Client: Which surface does this nanobody cover on its target, a hemerythrin domain-containing protein from Wohlfahrtiimonas?

The target is: MKRDPRLIEFSREHHSALKLGLLIKNSDDLPLLIKEIKKAKGMLLNHFAEEETDLLSIMNEMNSPNLVAQFESDHKQLRAYLHQSELALDDVKAFGALLTSHSRFEEKELFQAIQAYWAETETGNQ

The starting nanobody is: QVQLVESGGGLVQAGDSLRLSCAASGRPIIYYAVGWFRQALGKEREFVAVINWRGDRTYYTDSVKGRFTISRDNAKNTVYLQMNSLKPEDTAVYYCARSLSVDIPLLLQAGGYTYWGQGTQVTVSS

Consultant: A mostly helical surface, where acidic E9, E50, D54, E61 and E122 accompany nonpolar F10, I58 and W118, with P5 and R6 in a loop. Numbering runs sequentially along each chain, without an antibody scheme. All structures and changes in binding here are computed, not measured.

Client: With the starting nanobody as the baseline, what does R27N+L100S do?

Consultant: R27 in CDR1 forms a salt bridge with target E9 and lies against F10 and E50. L100 in CDR3 contacts target D54, I58 and W118. The candidate is predicted to bind much more weakly, and cannot be placed reliably. Losing the positive charge, the nonpolar bulk or both could be responsible.

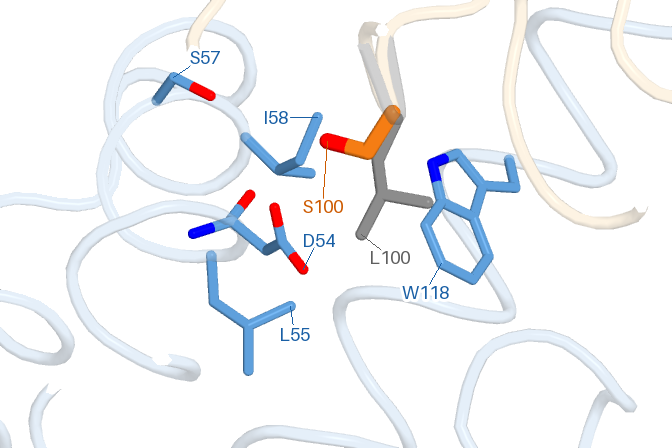
L100S, overlaid on the baseline pose near target D54, I58 and W118, with the old side chain gray, the new one orange and target residues blue. In every panel, a dashed line is a polar contact in that particular model; a bond that most other predictions lack is treated as absent in the text.

Client: And R98H+S101T, in CDR3?

Consultant: R98 pairs with target D54, and S101 hydrogen-bonds to target E61. Predicted affinity is far lower. T101 keeps its bond, but the shorter, mostly neutral H98 loses contact, making the missing salt bridge the likelier cause.

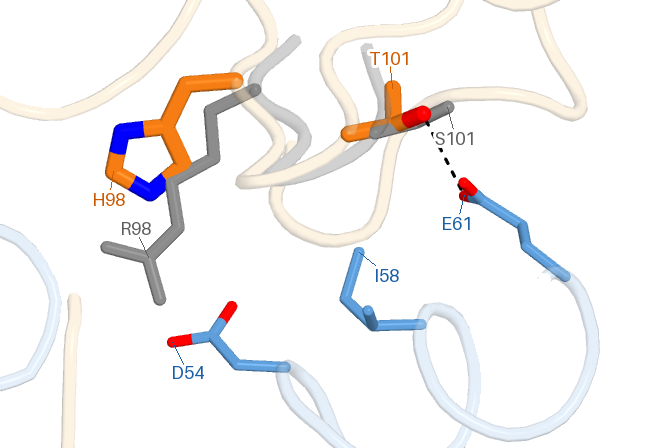
R98H+S101T with target D54, I58 and E61.

Client: What about P28R+R98H?

Consultant: P28 in CDR1 only grazes target E9, while R98 bridges to D54. This is expected to hurt. R28 forms salt bridges with target E9, E50 and D54, but H98 is disengaged and L100 loses its packing against W118. The new charge pairs apparently cannot offset those losses.

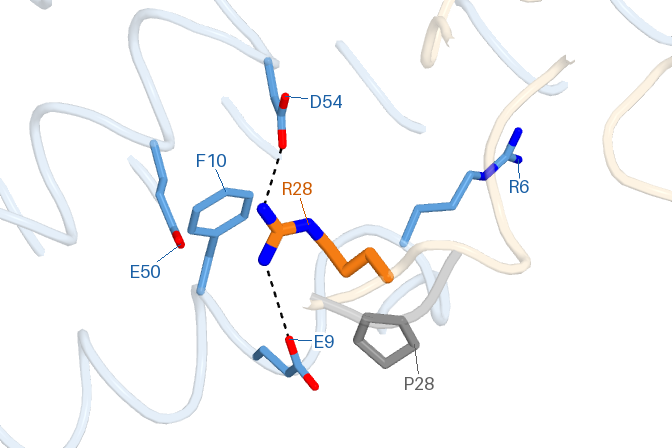
P28R+R98H near target E9, F10, E50 and D54.

Client: How does V102H fare?

Consultant: V102 in CDR3 sits against target W118, T121 and E122. The candidate is predicted to bind far more weakly. Histidine adds hydrogen bonds to T121 and E122, yet the backbone bond from L100 to W118 disappears. The larger, polar ring may displace the loop.

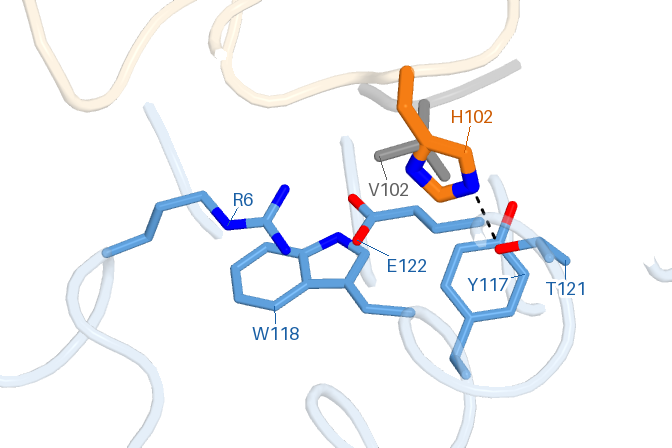
V102H with target Y117, W118, T121 and E122.

Client: And P28R alone?

Consultant: The proline just brushes target E9. Predicted affinity is essentially unchanged, and the baseline stays. Arginine also just brushes E9, so its salt bridges alongside R98H seem to depend on that context.

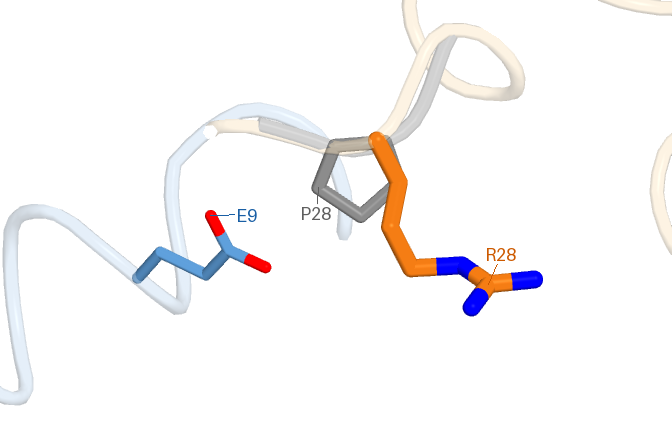
P28R beside target E9.

Client: What happens with L100Y+S101K?

Consultant: L100 rests against target D54, I58 and W118, and S101 bonds to E61. The pair is expected to hurt greatly, and no dependable binding arrangement emerges. The larger side chains may not fit, though neither can be blamed individually.

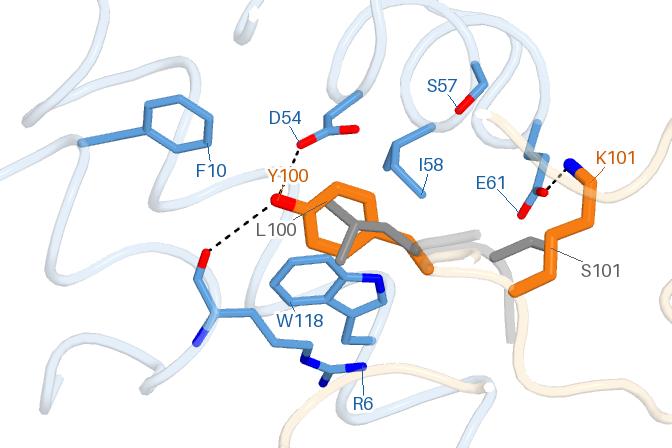
L100Y+S101K near target D54, I58, E61 and W118.

Client: And P28A+L100T?

Consultant: P28 skims target E9, while L100 fills the space by I58 and W118. Predicted affinity is much lower. A28 is out of contact. T100 keeps the backbone bond to W118 and bonds to the backbone of D54, but no longer lies against I58 or W118. That nonpolar packing probably matters more.

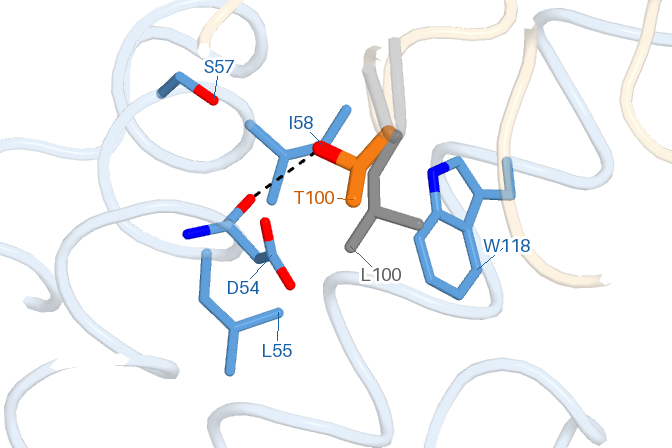
L100T with target D54, I58 and W118.

Client: What of R27S+R54Y?

Consultant: R27 bridges to target E9, and the nanobody's R54, in CDR2, hardly reaches target E122. This candidate is predicted to bind much more weakly, with no trustworthy placement. R27 has more to lose, so its removal is the stronger suspect.

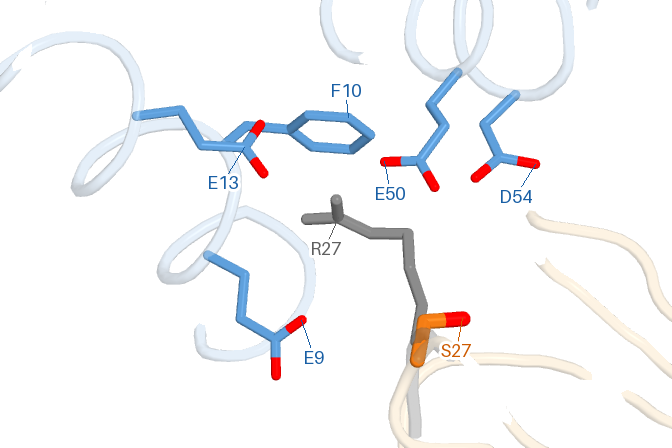
R27S, overlaid on the baseline pose near target E9, F10, E13 and E50.

Client: How about Y31W+Y32N, in CDR1?

Consultant: Y31 leans on target P5 and R6, and Y32 both touches and hydrogen-bonds to D54. Predicted affinity is lower. W31 keeps the same partners, but N32 loses contact and R98's salt bridge goes too. Tyrosine's reach may help organize the contacts around D54.

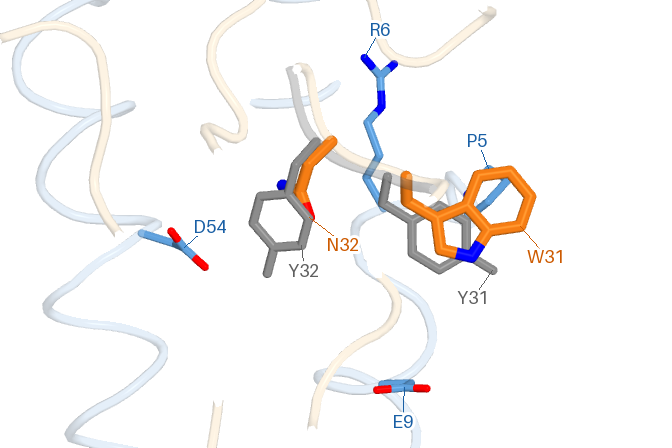
Y31W+Y32N with target P5, R6, E9 and D54.

Client: And Y32L+S101H?

Consultant: The original hydroxyls bond to target D54 and E61, respectively. These mutations are expected to hurt. H101 bonds to target S57 and contacts I58 and E61, but L32 disengages and L100 loses packing against W118. Either mutation could unsettle the fit.

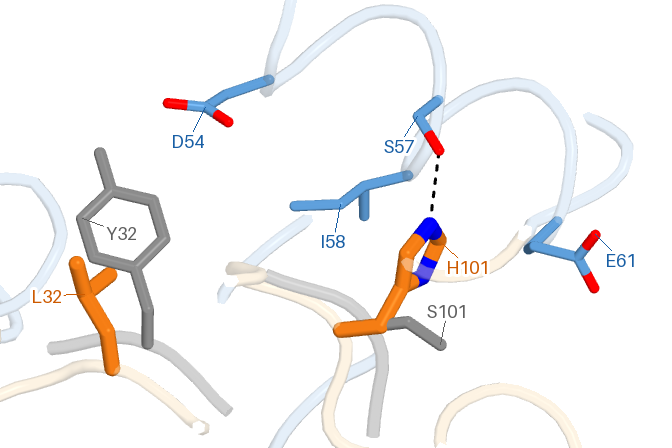
Y32L+S101H with target D54, S57, I58 and E61.

Client: What does R57S+S101T give?

Consultant: The nanobody's R57, in CDR2, has no lasting contact, and S101 bonds to target E61. The candidate is predicted to bind more tightly and becomes the baseline. Position 57 stays unengaged and T101 keeps the bond, so contacts don't explain the gain. Threonine's branching might steady CDR3, but neither mutation is isolated.

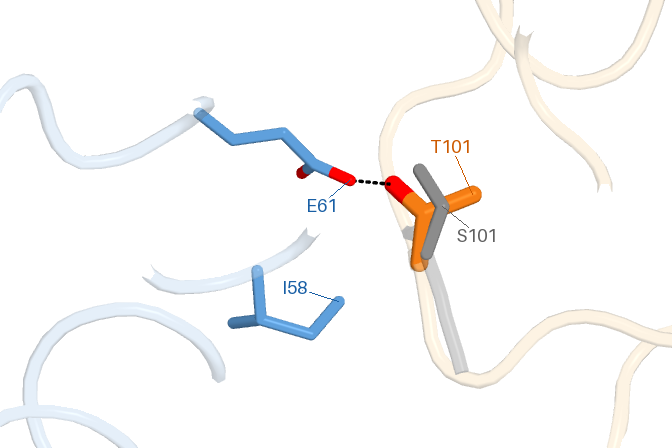
S101T with target I58 and E61.

Client: On that baseline, what about W53N+R98T?

Consultant: W53 in CDR2 lies against target R6 and bonds to E122, while R98 here only grazes D54. Predicted affinity is far lower. N53 scarcely reaches R6, T98 is out of contact, and R27 loses salt bridges to target E13 and E50. Shortening these side chains seems to disturb the wider interface.

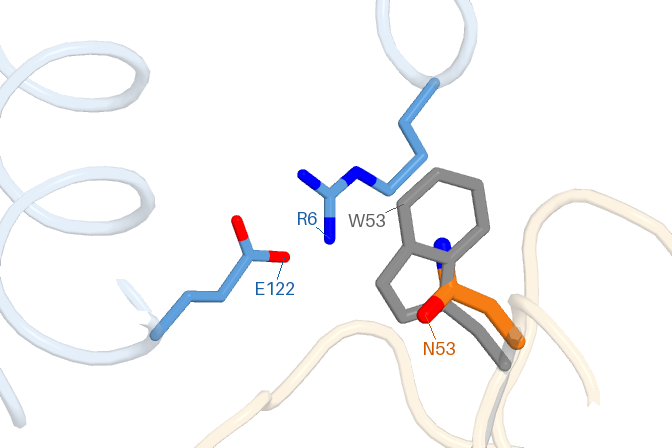
W53N with target R6 and E122.

Client: And D103N?

Consultant: D103 in CDR3 lightly touches target E61 and T121. The mutation is expected to make no real difference and is not kept. Asparagine remains peripheral, which may be why removing the charge matters little.

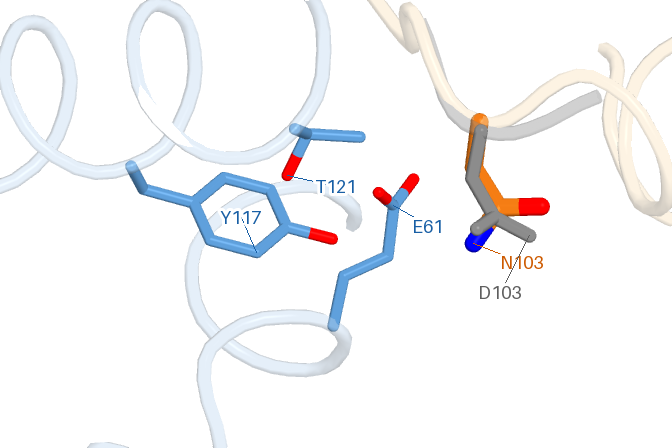
D103N near target E61, Y117 and T121.

Client: What about I30R+Y31N, in CDR1?

Consultant: I30 makes no regular contact, and Y31 leans on target P5 and R6. Predicted affinity is higher, and both mutations join the baseline. R30 forms a salt bridge with target E9, while N31 hydrogen-bonds to E9 and still touches R6. A positive charge and an amide plausibly suit that carboxylate, though their shares are unknown.

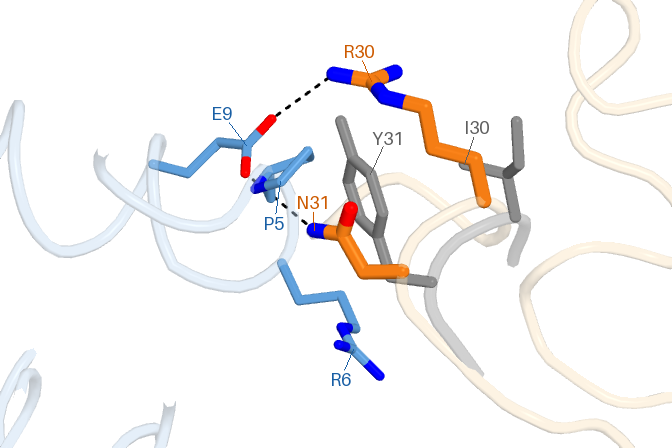
I30R+Y31N with target P5, R6 and E9.

Client: And S99T?

Consultant: S99 in CDR3 has no consistent partner on the target. The change is expected to help and is carried forward. T99 has no partner either, so contacts offer no explanation. It might stiffen the loop beside L100.

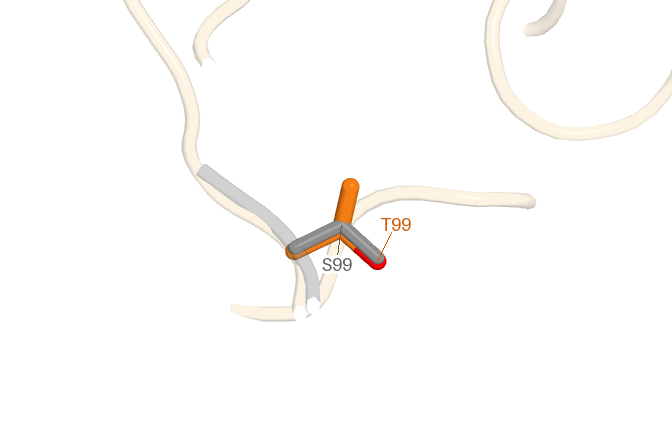
S99T, with no target residue close enough to draw.

Client: How does L100W+V102L do?

Consultant: L100 contacts target D54, I58 and W118. V102 meets W118, T121 and E122, and its backbone now bonds to target N125. The candidate is predicted to bind much more weakly. W100 reaches toward target R6, L7 and F10, giving up I58 and the backbone bond to W118, while L102 loses the N125 bond. Extra bulk probably shifts the loop.

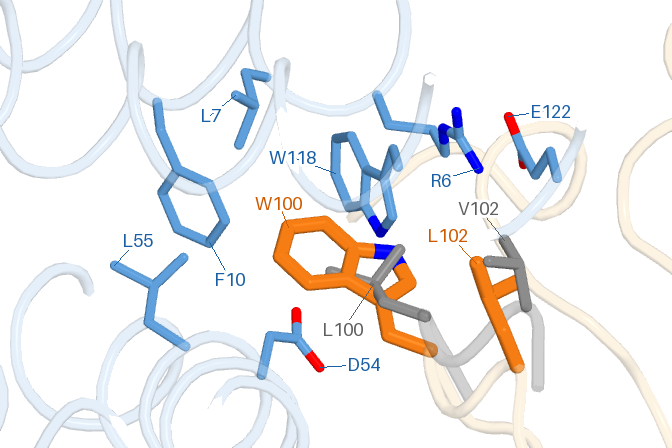
L100W+V102L with target R6, F10, D54, W118 and E122.

Client: And R30E+N31Q?

Consultant: R30 and N31 both engage target E9, and N31 also touches R6. Predicted affinity is lower. E30 loses contact, and Q31 bonds to the backbone of target P5 instead. R27 picks up E9, but a negative charge near that glutamate is probably unfavorable.

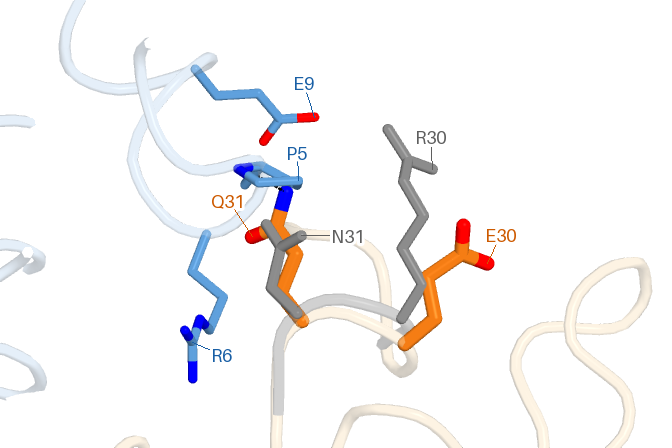
R30E+N31Q with target P5, R6 and E9.

Client: What about V102T+T114N?

Consultant: V102 sits against target W118, T121 and E122, and T114 in CDR3 touches target T53. The pair is expected to hurt. N114 adds a hydrogen bond to target S57, but T102 loses W118 and T121. Trading a methyl for a hydroxyl likely weakens that packing, although the mutations aren't separated.

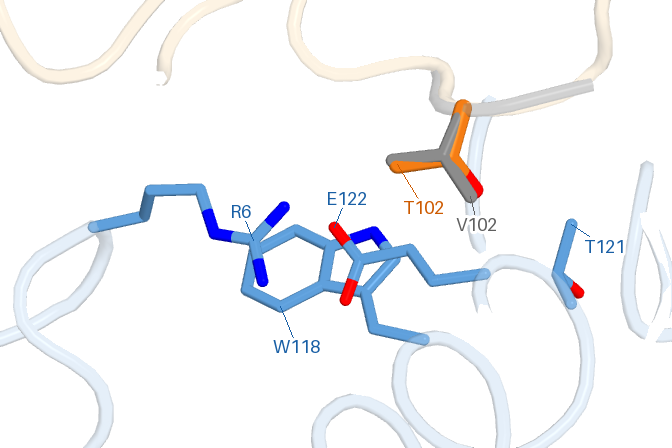
V102T with target R6, W118, T121 and E122.

Client: Which design comes out best overall?

Consultant: The one carrying I30R+Y31N+R57S+S99T+S101T. It is predicted to bind far more tightly than the start, with a confidently modelled interface.

Its sequence is: QVQLVESGGGLVQAGDSLRLSCAASGRPIRNYAVGWFRQALGKEREFVAVINWRGDSTYYTDSVKGRFTISRDNAKNTVYLQMNSLKPEDTAVYYCARTLTVDIPLLLQAGGYTYWGQGTQVTVSS

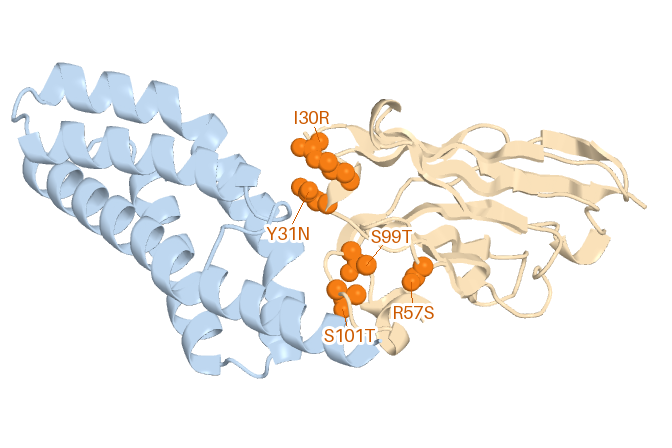
The final complex, with the target pale blue, the nanobody pale orange and the changed side chains as orange spheres.

Client: So what does this target want from a binder?

Consultant: The predictions favor positive charge and hydrogen-bond donors facing its acids: nanobody R27 at target E13 and E50, R30 and N31 at E9, Y32 and R98 at D54, and T101 at E61. They favor modest nonpolar side chains, L100 against target I58 and W118 and V102 against W118 and T121, with W53 spanning R6 and E122. T99 is favored without touching the target, while nanobody positions 28 and 103 look tolerant of the single changes tried.

They argue against shortening R27, Y32, W53 or R98, negative charge at 30, and larger or more polar residues at 100 and 102, though most of that evidence comes from paired mutations. Extra hydrogen bonds are not expected to help when they cost the CDR3 loop its fit against target W118.